Interviewer: The target is the toxin subunit of a Bacteroidota toxin-antitoxin system. Its site combines helices, strand residues and nearby loops.

The target sequence is: MNKQTIISSIKAEKPYLEKHFGVKEIALFGSYSRDEQTENSDIDIFVSINKPSYRLLMGLYAYLEKKLNAKIDILRKGPHISERFLKQIHKDLIYV

The starting nanobody is: EVQLVESGGGLVQPGGSLTLSCAASGSISNIIFSAWYRQAPGKKRELVAGITKDGDLVYMDSVKGRFTISRDNAKNSVYLQMNSLRAEDTAVYYCAALAYSALPFGLIRAYWGQGTLVTVSS

Here is the predicted structure of the unmutated complex.
């Protein structure tokens, strides 16, 4: 699986993600966005969610892992993420 | 990494009770949310009950008042007490957890057990 396949899959699901999980923004980052992934790489997903909750995050995680048939990590936009880290990944972000 | 192992599933009559147990091991200090999900044949997994690290509880509407989630930190275990069981509660029940996978970056990963079958049938 490559960057373009992941982006296309997420794009097709975006209306569902917005309606059922409150997703406002969704982007690919990390090794897949840089074309540096290995067979063991997780797919790194950045999201912002309207009115986030652990219930929505767990549901989103389960949904995306099934749709992408791969291990994912989710980074949710929020006050717990430092501005320094956001600047570091900004170049990698590919918004869908 | 977090490992989750469920137990306590089985066959029970309508109106009966079961207690499900989930033992957690590994990097358990990183867990921020523990939950029970269920999946009936041909359906999507749905959240049944959850408990946050701070002790906040969530239940799906159809189980509220009948099911109780609890946590025993000394045993690193999460329980689902299921009372007044109905045929509609028949499913494979999964223990699940959200945990930080890469600190300090705040990445979150979900972990799942292998499931335990609950059958409610007369």
């Amino acid at each position: 699986m490559n960057k373009q396949t992941i982006i296309s899959s997420i794009k097709a699901e975006k209306p569902y993600l917005e309606k059922h999980f409150g997703v406002k923004e969704i982007a690919l980052f990390g090794s897949y966005s840089r074309d540096e992934q290995t067979e063991n790489s997780d797919i790194d997903i950045f999201v912002s969610i309207n009115k986030p909750s652990y219930r929505l995050l767990m549901g989103l995680y389960a949904y995306l892992e099934k749709k992408l048939n791969a291990k994912i990590d989710i980074l949710r936009k929020g006050p717990h993420i430092s501005e320094r880290f956001l600047k570091q990944i900004h170049k990698d972000l590919i918004y869908v | 990494e977090v490992q989750l192992v469920e137990s306590g599933g089985g066959l029970v009559q309508p109106g009966g009770s079961l207690t499900l147990s989930c033992a957690a091991s590994g990097s358990i200090s990183n867990i921020i949310f523990s939950a029970w999900y269920r999946q009936a044949p041909g359906k999507k997994r749905e959240l049944v009950a959850g408990i946050t690290k701070d002790g906040d509880l969530v239940y799906m509407d159809s189980v509220k008042g009948r099911f109780t989630i609890s946590r025993d930190n000394a045993k690193n275990s999460v329980y689902l007490q299921m009372n007044s069981l109905r045929a509609e509660d028949t499913a494979v029940y999964y223990c699940a957890a959200l945990a930080y996978s890469a600190l300090p970056f705040g990445l979150i990963r979900a972990y799942w057990g292998q499931g335990t079958l609950v059958t409610v049938s007369s």

How should we read the comparisons?

Designer: Structures and binding outcomes alike are computed, not measured, and may be mistaken. Each mutant is built from, and compared with, the incumbent, the best design so far. Numbering is sequential along each chain, not by antibody convention.

Interviewer: In the binder's CDR3 loop, F105 rests against target F85. What does F105->V do?

Designer: The ranking hardly moves, so the starting design stays. Valine only grazes F85, and binder A96 loses target M58. The contact between the aromatic rings seems dispensable.

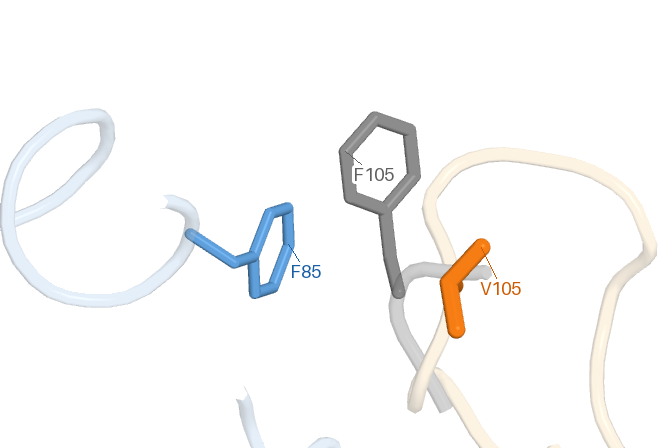
F105->V beside target F85, with the old side chain gray, the new one orange and target residues blue. Each close-up shows one of several predicted models, with close polar atoms joined by dashes; the description keeps to bonds found in a majority of the models.

Interviewer: F33 in CDR1 touches target Y54 and M58. What about F33->Y?

Designer: Predicted binding is stronger, and this becomes the incumbent. Tyrosine keeps those contacts and reaches target R55, perhaps because its hydroxyl suits that polar neighbour.

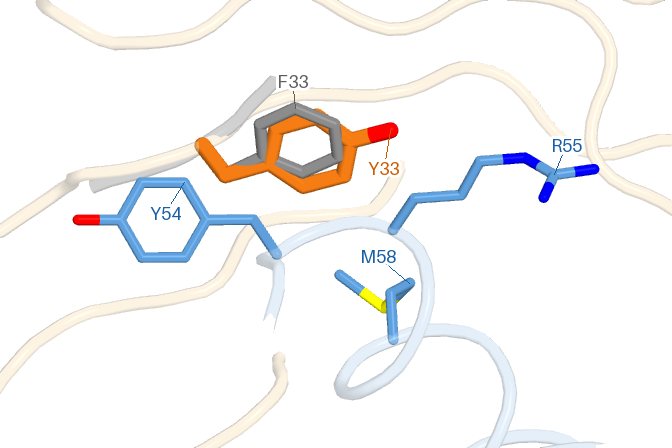
F33->Y with target Y54, R55 and M58.

Interviewer: And Y33->A, removing the ring that meets target Y54, R55 and M58?

Designer: It ranks far higher and is carried forward. Alanine touches only M58, and the pose shifts. Binder R45 gains a salt bridge to target E65, while binder T52 and K53 meet target R55 and Y54, respectively. Binder Y37, L47 and A96 lose contacts. Either aromatic ring may have obstructed this arrangement.

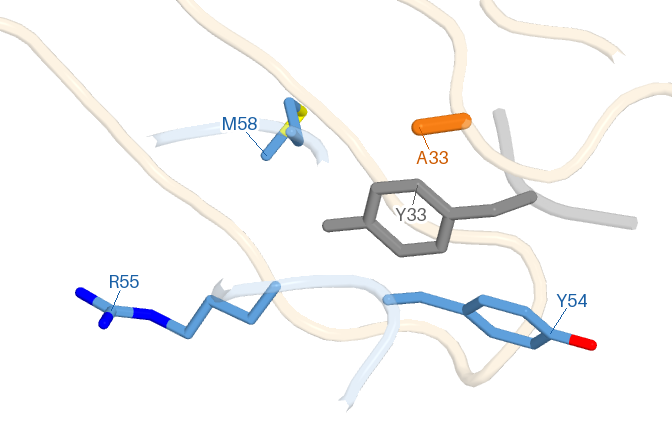
Y33->A with target Y54, R55 and M58.

Interviewer: Consider G50->S, V58->Y and L98->G together. In CDR2, G50 grazes target M58, and V58 touches target R55 and M58. In CDR3, L98 lies against target M58 and Y61.

Designer: Predicted binding is much weaker, with no reliable pose to inspect. Glycine could cost hydrophobic packing and loosen CDR3, but the combination cannot assign blame.

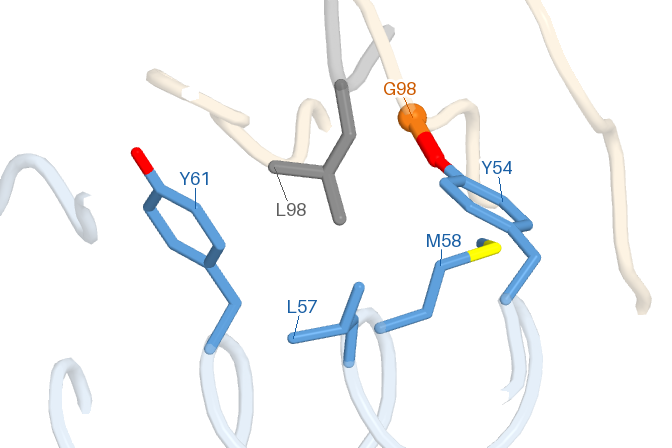
L98->G with target Y54, L57, M58 and Y61.

Interviewer: What about G50->S alone, where glycine just brushes target M58?

Designer: That is expected to hurt. Serine packs against M58 and binder D56 gains a salt bridge to target R55, but binder V58 loses its contacts and binder R45 its salt bridge. Even a small side chain may disturb the fit here.

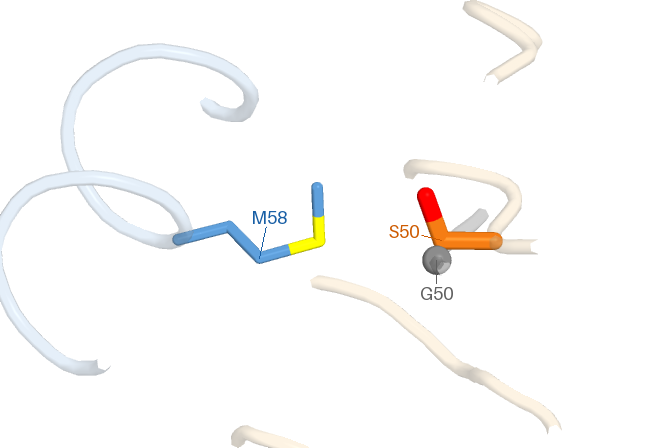
G50->S beside target M58.

Interviewer: R109 in CDR3 forms a salt bridge with target D73. How does R109->K fare?

Designer: It ranks about level, so arginine stays. Lysine pairs with target D42 as well as D73, and binder E46 with target K66. Either positive side chain appears to suit this acidic patch.

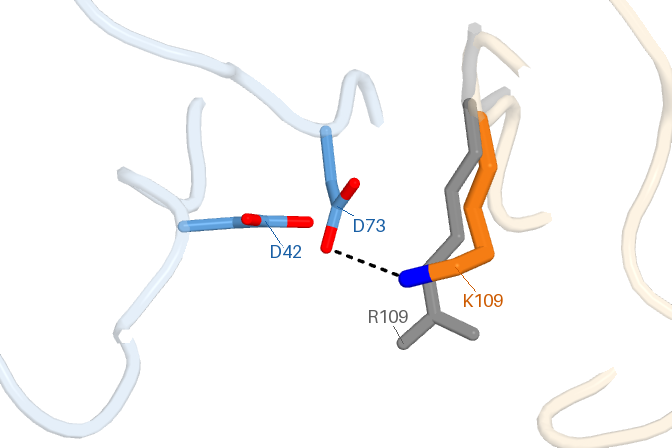
R109->K with target D42 and D73.

Interviewer: T52 in CDR2 sits against target Y54, R55 and M58. What follows from T52->W?

Designer: The mutant ranks far lower and has no dependable pose. Tryptophan's large indole probably cannot fit where the compact threonine meets the helix.

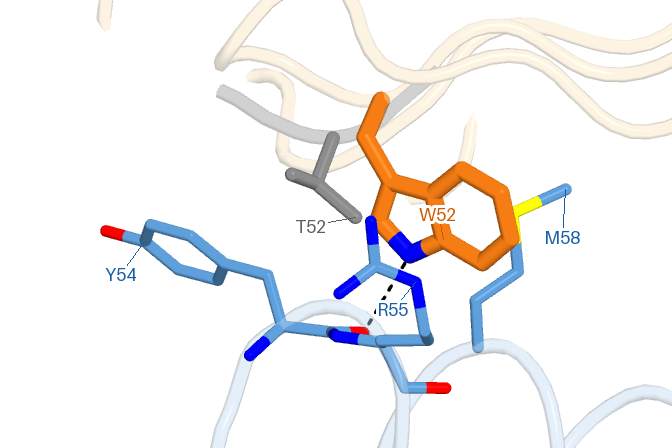
T52->W with target Y54, R55 and M58.

Interviewer: A110 in CDR3 touches target Y61. Does A110->M matter?

Designer: Predicted binding is essentially unchanged, and alanine remains. Methionine still touches Y61 and finds no new partner, so its length apparently adds little.

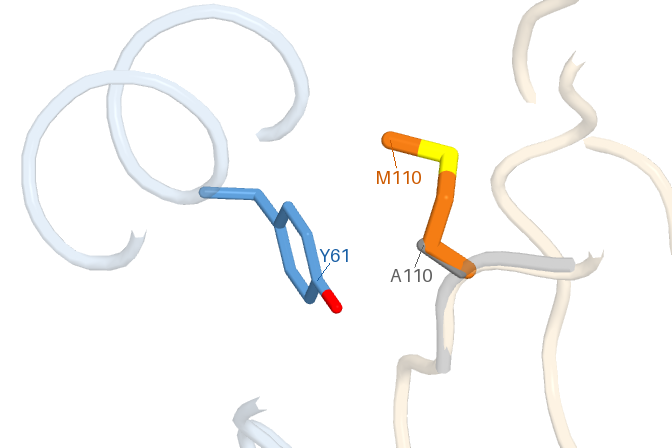
A110->M beside target Y61.

Interviewer: G106 in CDR3 skims target I74, L75, H80 and I81. What happens with G106->Y?

Designer: It ranks alongside the incumbent and is not kept. Tyrosine lies against target H80, I81 and F85 and hydrogen-bonds to the backbone of target S82. Binder L107 loses F85, however, so the ring may be trading one interaction for another.

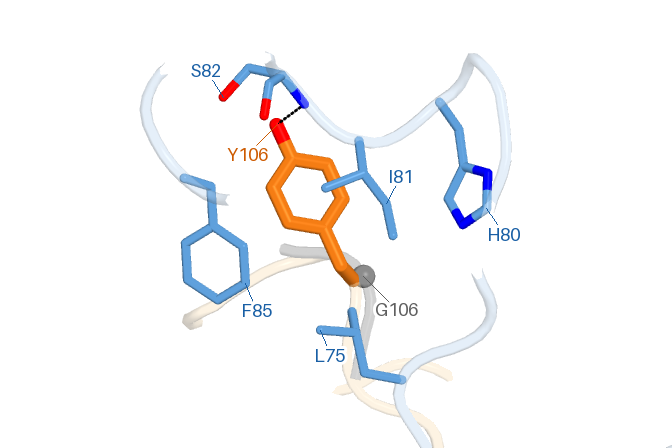
G106->Y with target L75, H80, I81, S82 and F85.

Interviewer: I108 in CDR3 contacts target L57 and I74, with a backbone-to-backbone hydrogen bond to I74. What about I108->Y?

Designer: Predicted binding is weaker. The backbone bond and L57 contact survive, but the side chain meets target R76 instead of I74, and binder L98 loses target M58. This hydrophobic spot may accommodate a branched aliphatic chain better than a long ring.

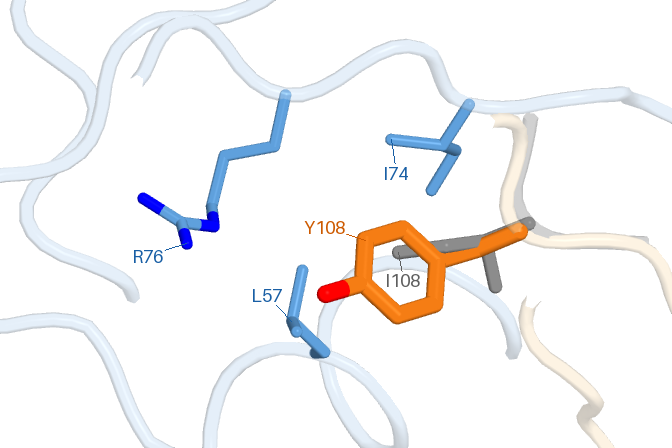
I108->Y with target L57, I74 and R76.

Interviewer: Back at binder G50, lightly touching target M58, what does G50->E do?

Designer: It is expected to hurt badly, and no trustworthy pose emerges. Together with serine, this suggests too little room, with glutamate possibly also burying a charge beside methionine.

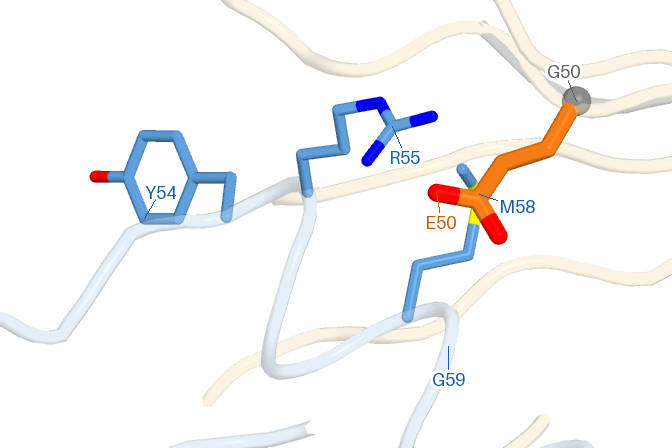
G50->E laid onto the earlier design's pose, with target Y54, R55, M58 and G59.

Interviewer: And I108->N, where isoleucine rests on target L57 and I74?

Designer: That ranks far lower, without a convincing bound arrangement. Asparagine is similar in size but polar, so losing hydrophobic packing is the likely cost.

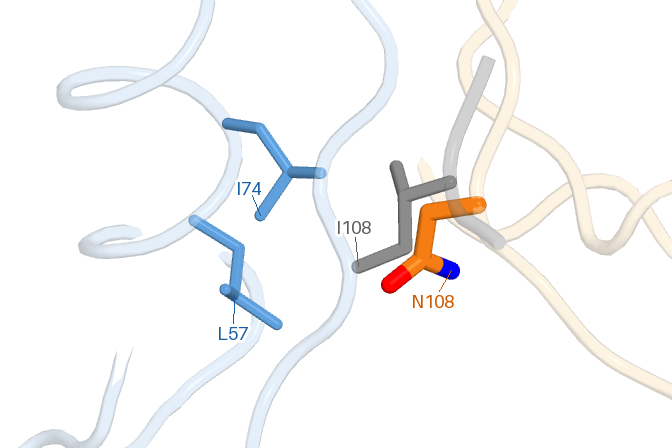
I108->N laid onto the earlier design's pose, with target L57 and I74.

Interviewer: Binder G106 makes only glancing contact around target L75 and H80. How does G106->F compare?

Designer: There is no appreciable change in rank, so glycine stays. Like tyrosine, phenylalanine meets target H80, I81 and F85 while binder L107 loses F85. There seems to be room for a ring, but no reward.

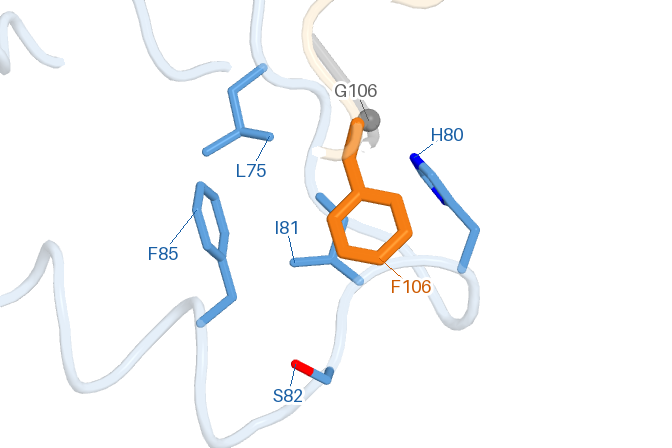
G106->F with target L75, H80, I81, S82 and F85.

Interviewer: Binder V58 touches target R55 and M58. What does V58->Y do alone?

Designer: Predicted binding holds about steady, and valine remains. Tyrosine keeps R55 but loses M58. The earlier triple mutant's large drop therefore more plausibly involves L98->G and G50->S, although L98->G has not been isolated.

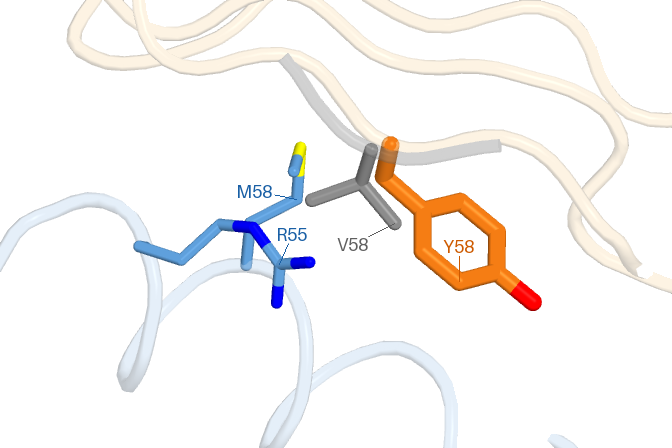
V58->Y with target R55 and M58.

Interviewer: What about I108->F, again replacing the isoleucine against target L57 and I74?

Designer: It ranks lower. Phenylalanine retains those contacts and the backbone bond, while neighbouring binder L107 exchanges target F85 for D73 and I74. The contacts don't clearly explain the loss, though tyrosine also suggests that rings fit poorly here.

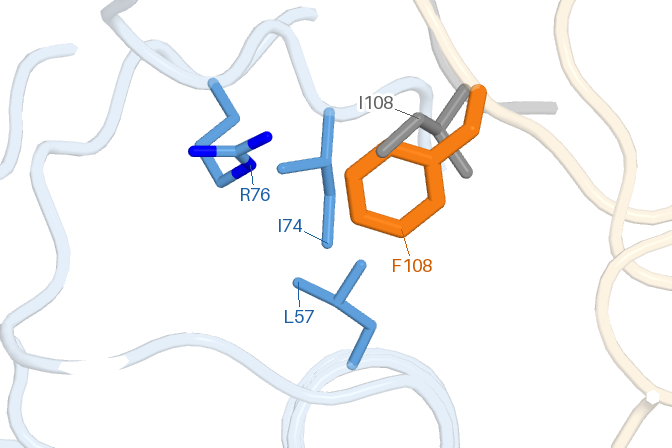
I108->F with target L57, I74 and R76.

Interviewer: Take binder I32->V, L57->F and Y100->F together. I32 in CDR1 contacts target Y54 and L57. The binder's own L57, in CDR2, brushes target R55, and Y100 in CDR3 grazes target H80.

Designer: Predicted binding is far weaker. Binder V32 loses target L57, binder F57 makes a backbone hydrogen bond to target R55, and binder F100 skims target Y54 and H80. Binder I108 also stops packing against target I74. Thinner hydrophobic packing could be responsible, but no single mutation can be blamed.

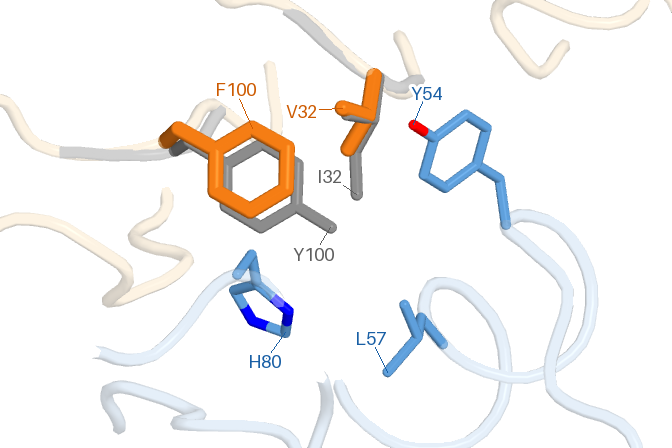
I32->V and Y100->F with target Y54, L57 and H80.

Interviewer: Now take V58->I, L98->Y and I108->L together. Binder V58 touches target R55 and M58, binder L98 target M58 and Y61, and binder I108 target L57 and I74.

Designer: This ranks higher, and all three enter the incumbent. Each position keeps its partners, while binder L108 adds target Y61, binder L47 gains target M58, and binder L107 gains target D73. The set may fill the space along the helix more snugly, though individual contributions are unresolved.

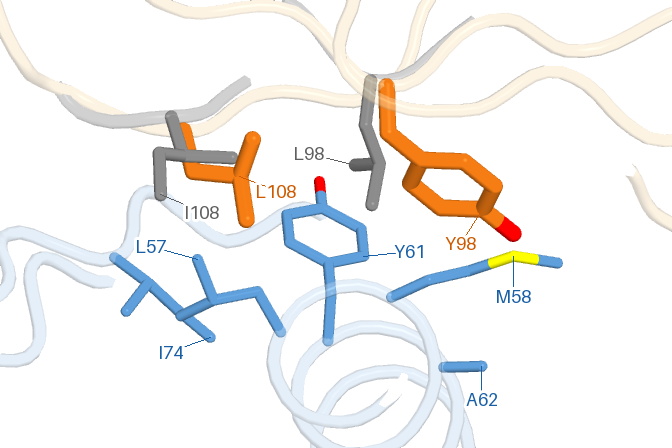
I108->L and L98->Y with target L57, M58, Y61, A62 and I74.

Interviewer: Binder L108 now lies against target L57, Y61 and I74. What does L108->Y do?

Designer: It is expected to hurt greatly, so leucine stays. Tyrosine keeps those partners and the backbone bond, but binder I32 loses target L57, and binder L47 moves from target M58 to A62. The ring's bulk may disturb packing elsewhere.

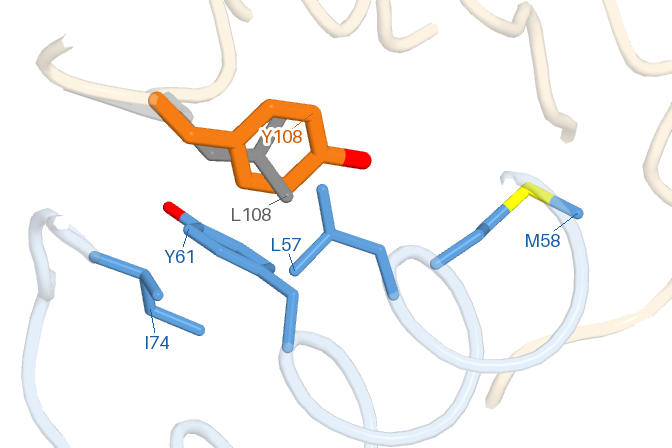
L108->Y with target L57, M58, Y61 and I74.

Interviewer: Binder Y98 touches target M58 and Y61. What about reverting it with Y98->L?

Designer: Predicted binding is weaker. Leucine keeps those contacts, but binder L47 loses M58, while Y61 loses its packing with binder L108 and its hydrogen bond to the backbone of binder A110. This isolates a contribution from Y98 in this background, probably through supporting its neighbours.

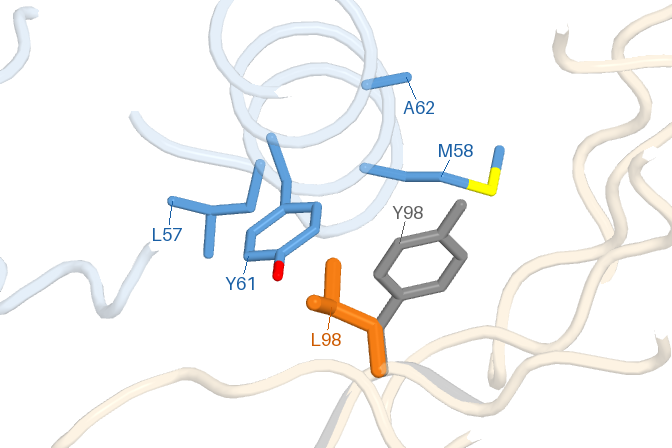
Y98->L with target L57, M58, Y61 and A62.

Interviewer: Which design ranks highest overall?

Designer: The one carrying F33->A, V58->I, L98->Y and I108->L. It ranks far higher than the start, and its interface is confidently predicted.

Its sequence is: EVQLVESGGGLVQPGGSLTLSCAASGSISNIIASAWYRQAPGKKRELVAGITKDGDLIYMDSVKGRFTISRDNAKNSVYLQMNSLRAEDTAVYYCAAYAYSALPFGLLRAYWGQGTLVTVSS

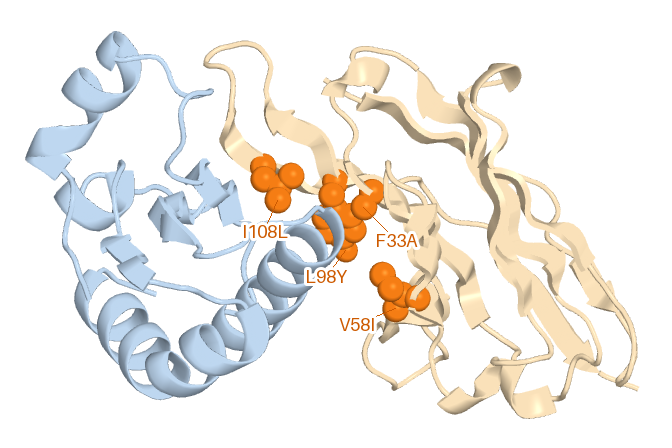
The whole final complex, with the target pale blue, the binder pale orange and side chains that differ from the start as orange spheres.

Interviewer: So what does this target want from a binder?

Designer: The predictions favor a close fit along the target helix bearing Y54, R55, L57, M58 and Y61. On the binder, that means alanine at 33, glycine at 50 and compact threonine at 52, with tyrosine at 98. Isoleucine at 32 and 58 contributes modelled packing, though neither one's benefit is isolated.

At the target's strand, they favor a backbone hydrogen bond to I74 from binder 108, with leucine or isoleucine there, and a positive side chain at binder 109 facing target D73.

They argue against rings at binder 33, serine or glutamate at 50, tryptophan at 52, and aromatic or polar residues at 108. Larger side chains at binder 106 and 110 are tolerated without predicted gain, so fit appears to matter more than added contact.